The target was a PqqD family protein from unclassified Caldilineaceae, and the sequence used may be just one domain of it. Its binding site spanned a group of helices, neighbouring strands and a few loops. The binder was a 125-residue nanobody, numbered here sequentially along the chain, as is the target. All structures and changes in binding described below were computed, and none was measured.

Target sequence: MASKPKIHLATRVQQSPNPIATSPVDEDLMMFSQERNSYFALKGPARAIWERIAQPIVVEQLCEELTAEFDDVDIDECQRDVIAFLTELQDEGLIRLID

Starting nanobody: QVQLVESGGGSVQAGGSLRLSCAASGSTDEIAVFGWFRQAPGKEREGVAALANFFSSTYYANSVKGRFTVSLDNAKNTVYLQMNSLKPEDTALYYCAASDSFLVNPFDPEQYEYWGQGTQVTVSA

A model of the two together, with the target as the first chain:
Amino acid sequence: MASKPKIHLATRVQQSPNPIATSPVDEDLMMFSQERNSYFALKGPARAIWERIAQPIVVEQLCEELTAEFDDVDIDECQRDVIAFLTELQDEGLIRLID
Amino acid sequence: QVQLVESGGGSVQAGGSLRLSCAASGSTDEIAVFGWFRQAPGKEREGVAALANFFSSTYYANSVKGRFTVSLDNAKNTVYLQMNSLKPEDTALYYCAASDSFLVNPFDPEQYEYWGQGTQVTVSA
């Protein structure tokens, strides 16, 4: 695909329904990147994002939940980082945009 | 692109402490993950600690957990490795590395695009 819709605060996201190779290792979730032909690690907030988007959720709400769970997080930085992270997941085909 | 410069290495007796610094310059807004690696003579480069610039998530090799702490000063674009309770086995050339992707195995050196020149840490018995 040449491009994908941009993710913003009003975007609703969910894990892709496609099968994804994952492996829990201690507190980390290892996931396979087809583009890099290698596993990457989701830990702490990154794993929390992945788990929370098992069901559809609006990005702004996701960020509010994360800042409530993790005490030392500035909401503006959270929103920027979450959008960047979700965009990488979108590029890997690991999430979909709902509506 | 990104340049990384390590400092803070030196010689210390076992049980001592050192703090390594890695100053990042260039396109630093794109950095998603910082990693610390080390290489002893005759051994392969191994991951030591890493920090994702995303909720400050940290990763540690089992051999350094509880002794080493990685941290980031965003205002200075500098990542630190505080090394406490040093052992002779920690003697190595320490490298700072960076990736512009959050989707990495933090201890796989092949997944990092940018590297410093290294700083020597020597721990004597």

In the starting model, the binder's CDR2 loop placed F54 and F55 against a largely hydrophobic helical surface. CDR3 residues 101 to 104 lay near target R36, F40, A41, F85 and E88. Each candidate was compared with the parent sequence, meaning the best design up to that point.

## Candidate 1: E110S

The E110S mutation left predicted binding unchanged relative to the parent sequence. Neither glutamate nor serine at this CDR3 position made steady contact with the target. Binder F55 picked up packing on target F70, but with no overall benefit, and the mutation was not kept.

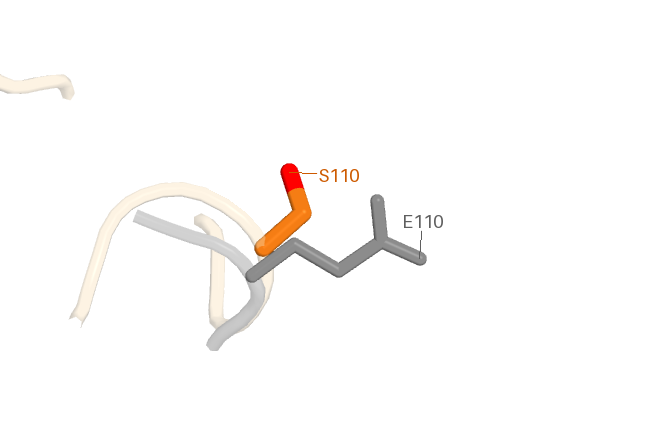
Binder mutation E110S, with the old side chain in gray and the new one in orange; target residues, blue in these close-ups, are too distant to appear here. Dashes in these pictures mark polar contacts in a single prediction; a bond that most other predictions lack is treated as absent in the text.

## Candidate 2: F54L, S56G and V104I

Together, F54L, S56G and V104I were predicted to bind better than the parent sequence. In CDR2, leucine 54 covered the same target residues as phenylalanine had: P45, A46, I49, D81 and F85. Position 56 had no steady contact before or after. In CDR3, V104 had formed a backbone hydrogen bond with target A41, whereas I104 only grazed R36, F40 and A41.

Elsewhere, binder F55 gained target F70, S57 gained P45 and F102 gained A84, while L103 lost F85. A smaller side chain and a flexible glycine may have let CDR2 settle more closely, but no single mutation can take the credit. All three were carried forward.

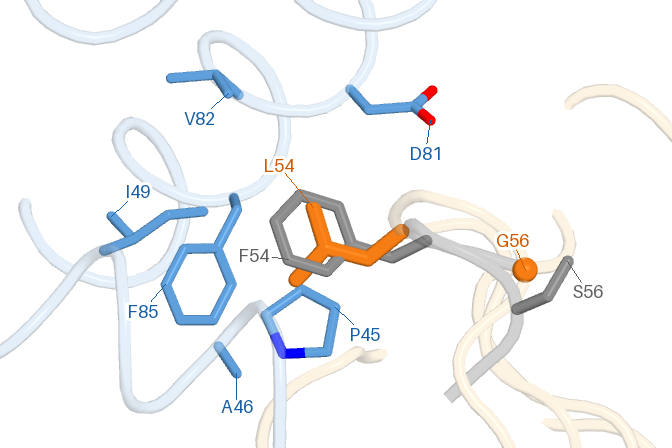
F54L and S56G, shown with target P45, A46, I49, D81, V82 and F85.

## Candidate 3: L103V

When L103V was introduced, predicted binding weakened sharply. The CDR3 leucine had packed against target F40, E88, L89 and E92, but the valine version could not be placed on the target with confidence. Valine is shorter and branches closer to the backbone, so it may have lacked the necessary reach. Leucine stayed.

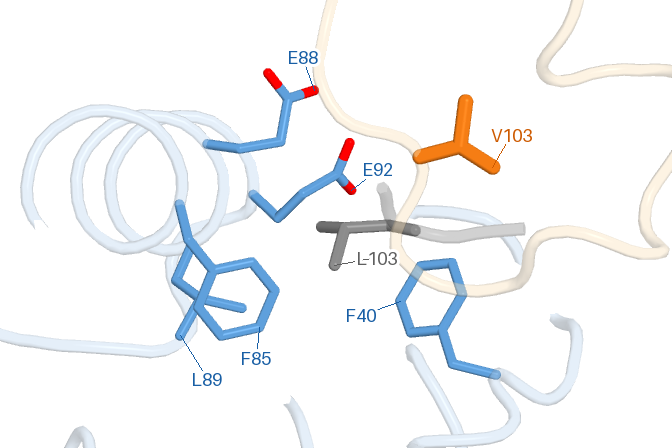
L103V beside target F40, F85, E88, L89 and E92.

## Candidate 4: L103N

L103N probably made a much worse binder, judging by the prediction. Asparagine still packed on target F40 and E88, and its backbone hydrogen-bonded to R36 and E88. However, the contacts with L89 and E92 disappeared, as did a salt bridge from binder E113 to target R36. A polar amide seems a poor substitute for leucine's hydrocarbon here, despite the similar size. The mutation was dropped.

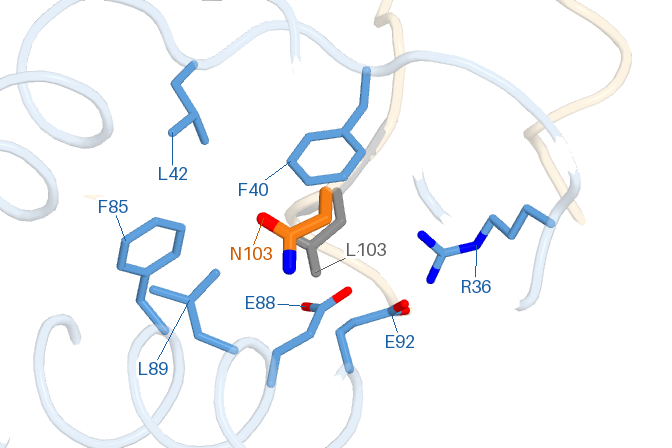
L103N among target residues including R36, F40, E88, L89 and E92.

## Candidate 5: L54F, L103Y and P106R

Combining L54F, L103Y and P106R greatly weakened predicted binding and gave no reliable model of the complex. In the parent sequence, L54 and L103 had both packed on the target, while CDR3's P106 only brushed target A41. Phenylalanine had fitted at 54 in the starting design, and position 103 had already proved sensitive, making the bulky tyrosine a plausible suspect. The effects could not be separated, though, and none of the mutations was kept.

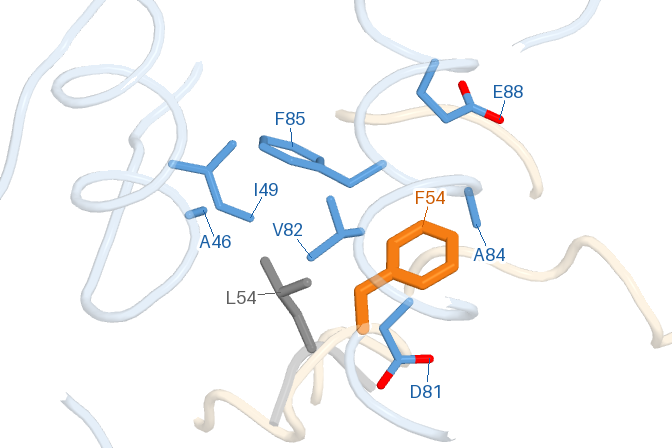
L54F with nearby target residues including A46, I49, D81 and F85.

## Candidate 6: F102V

F102V came out ahead of the parent sequence in predicted binding. This CDR3 phenylalanine had packed on target A84, F85 and E88. Of those, valine packed only on F85, though it kept the backbone hydrogen bond to E88.

Next door, binder L103 regained target F85 and made a backbone hydrogen bond to R36, while losing E92. Binder Y59 gained a hydrogen bond to the backbone of target K43, and the salt bridge from binder E113 to R36 was lost. Removing the ring may have allowed the loops to sit more comfortably. F102V joined the parent sequence.

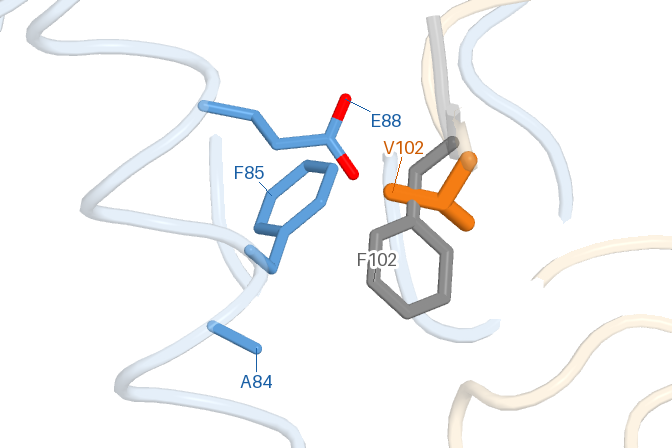
F102V next to target A84, F85 and E88.

## Candidate 7: E110S

When E110S was introduced into this newer parent sequence, predicted binding was essentially unchanged. Again, neither side chain touched the target consistently, suggesting that this charge mattered little to the interface. Glutamate was retained.

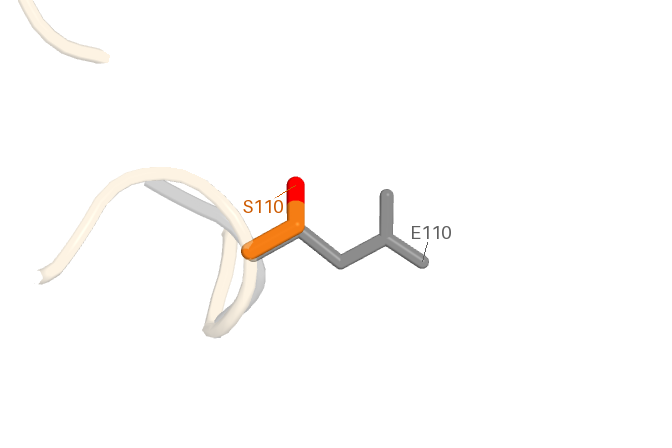
E110S, with no target residue near enough to draw.

## Candidate 8: S101D

By the prediction, S101D was probably a far worse binder. The CDR3 serine had hydrogen-bonded to both target R36 and E88, residues of opposite charge. Aspartate formed a salt bridge with R36 but also put its negative charge close to E88, and binder V102 lost its backbone hydrogen bond to that glutamate. Repulsion likely outweighed the new attraction, and serine stayed.

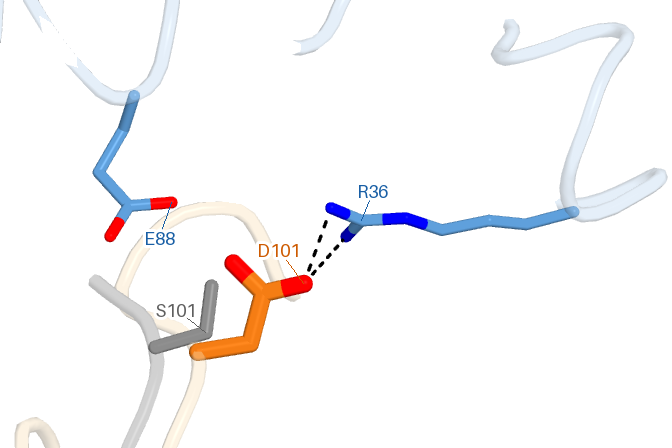
S101D with target R36 and E88.

## Candidate 9: I31V

I31V made no real difference to predicted binding. This CDR1 position had no steady contact with the target as either isoleucine or valine, so trimming a methyl group presumably left the interface alone. It was not adopted.

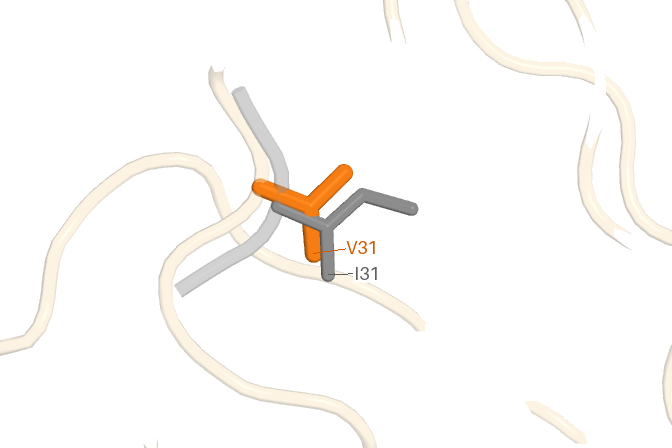
I31V, with no target residue within drawing range.

## Candidate 10: S101R

S101R fell far behind the parent sequence in predicted binding. Arginine made a salt bridge with target E88, but serine's hydrogen bonds to R36 and E88 were gone. Each charge had now paired with just one of the two partners and fared badly. A small neutral hydroxyl, able to both donate and accept hydrogen bonds, appears better suited to this spot. Serine was kept.

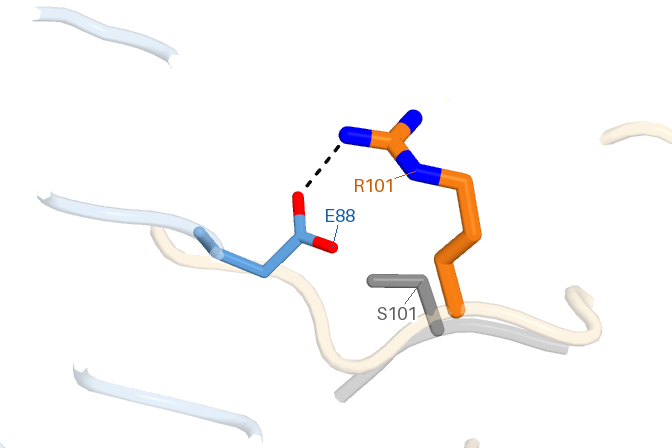
S101R and target E88, with the old binder superimposed on the new pose.

## Candidate 11: L103D

With L103D in place, predicted binding dropped steeply, and the binder's position became uncertain. Leucine had packed on target F40, F85, E88 and L89, with a backbone hydrogen bond to R36. Aspartate would bring a negative charge into mostly hydrophobic surroundings beside E88, a likely reason for the loss. It was discarded.

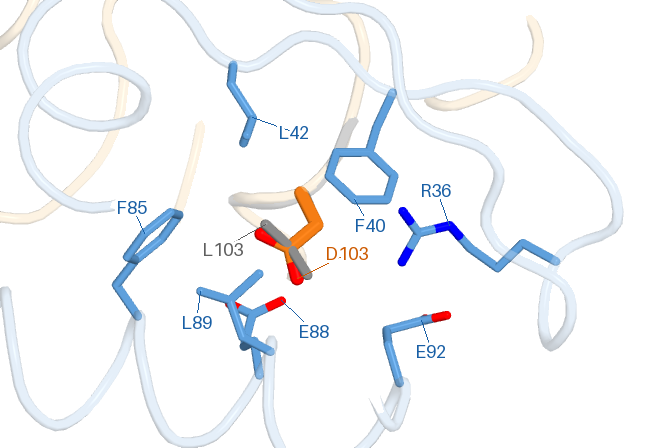
L103D superimposed on the earlier design's pose, near target R36, F40, F85, E88 and L89.

## Candidate 12: L103K

L103K was probably a much poorer binder too, with no convincing pose in the prediction. Lysine might in principle have paired with target E88 or E92, but burying a charge where leucine had met F40, F85 and L89 would be costly. Alongside the other substitutions, this suggested a need for both leucine's shape and its nonpolar character. Leucine remained.

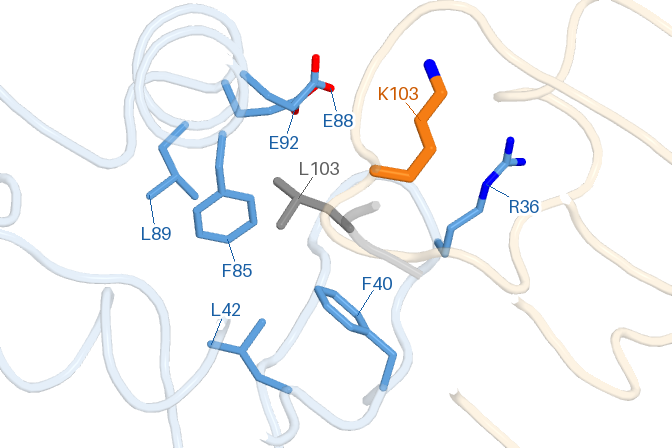
L103K among target residues including F40, F85, E88, L89 and E92.

## Candidate 13: L54V

L54V substantially weakened predicted binding relative to the parent sequence. Leucine had spanned target P45, A46, I49, D81 and F85, whereas valine reached only A46. Binder S57 also lost target P45, Y59 lost its hydrogen bond to K43, and P106 no longer packed on K43. The shorter side chain apparently underfilled the patch and loosened its neighbours, and it was rejected.

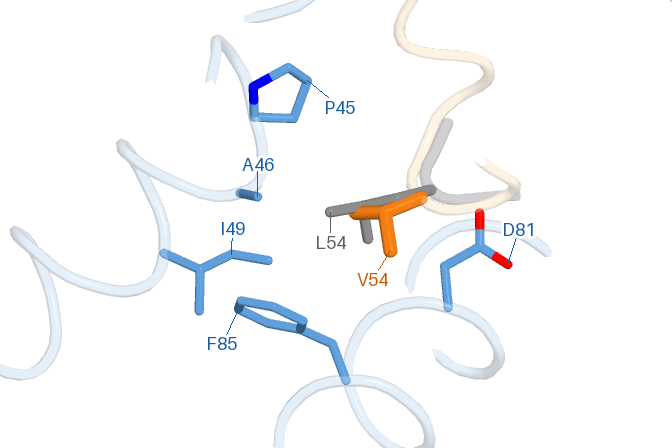
L54V against target P45, A46, I49, D81 and F85.

## Candidate 14: L54Q

Predicted binding for L54Q was far worse than for the parent sequence. Of leucine's target partners, glutamine kept only D81. Binder F55 shifted onto target A46 and I49, abandoning L66, F70 and V73, while binder T58 gained a backbone hydrogen bond to K43. Glutamine had the length, but its polar tip probably suited the patch poorly. Leucine was retained.

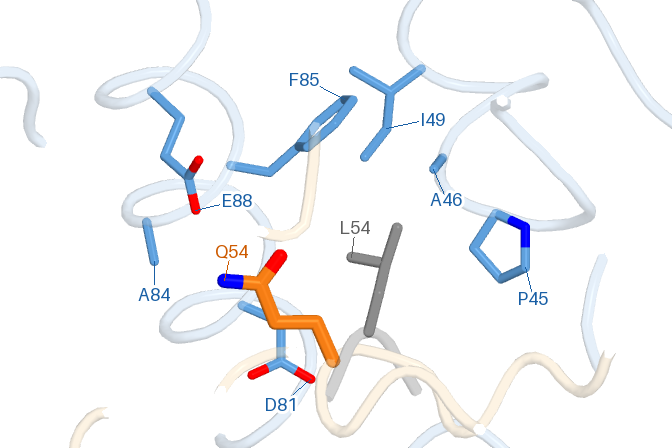
L54Q with target residues including P45, A46, I49, D81 and F85.

## Candidate 15: F55G, N105D and P106V

When F55G, N105D and P106V were introduced together, predicted binding fell heavily and no dependable pose emerged. F55 had packed on target P45, L66, F70, V73, C78, D81 and V82, with a backbone hydrogen bond to D81. In CDR3, N105 had lightly touched target M30, Y39, F40 and A41, and P106 had rested on K43. Losing the aromatic ring is the most obvious explanation, but it was never tested alone. All three mutations were dropped.

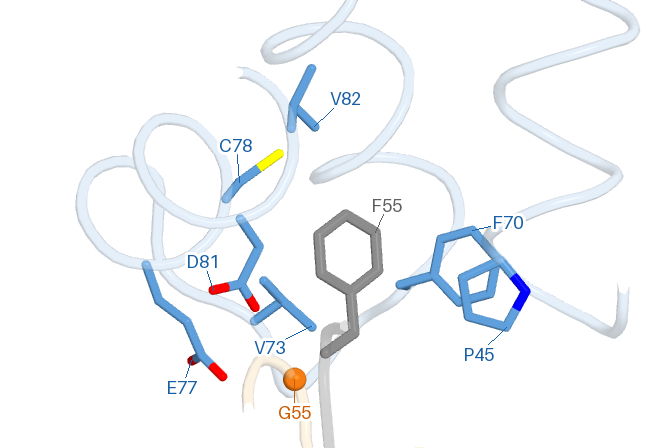
F55G superimposed on the earlier design's pose, with target residues including P45, F70, V73, C78 and V82.

## Candidate 16: A52V

A52V was probably a better binder, according to the prediction. Neither alanine nor valine at this CDR2 position made steady contact with the target, although binder F107 gained packing on target K43. Valine may have supported the loops from within, but the contacts do not establish why it helped. The mutation was kept.

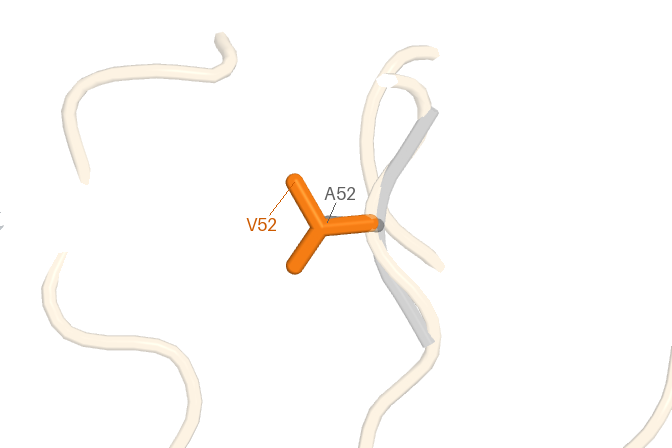
A52V, with no target residue close enough to show.

## The final design

Candidate 16 was the best design overall, carrying A52V, F54L, S56G, F102V and V104I. It was predicted to bind far better than the starting nanobody, with a confidently modelled interface.

Final sequence: QVQLVESGGGSVQAGGSLRLSCAASGSTDEIAVFGWFRQAPGKEREGVAALVNLFGSTYYANSVKGRFTVSLDNAKNTVYLQMNSLKPEDTALYYCAASDSVLINPFDPEQYEYWGQGTQVTVSA

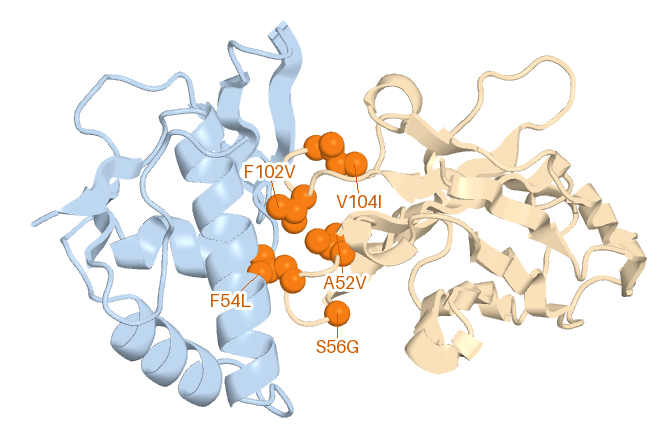
The final complex, with the target in pale blue, the binder in pale orange and side chains that differ from the start as orange spheres.

The predictions favored hydrophobic anchors in both CDR2 and CDR3. Binder L54 covered target P45, A46, I49, D81 and F85, with F55 alongside reaching L66, F70, V73, C78 and V82. Binder L103 packed on target F40, F85, E88 and L89. Around these anchors, binder I104 made a backbone hydrogen bond with target A41, Q111 bonded to the backbone of target Y39, and Y59, P106 and F107 gathered on target K43.

For this target, the predictions favored leucine at binder positions 54 and 103, a small neutral serine at 101 to bridge target R36 and E88, and valine over phenylalanine at 102 and over alanine at 52. Keeping the ring at 55 looked prudent. They argued against shorter or polar side chains at 54 and 103, and against either charge at 101 or 103, even where a salt bridge was available.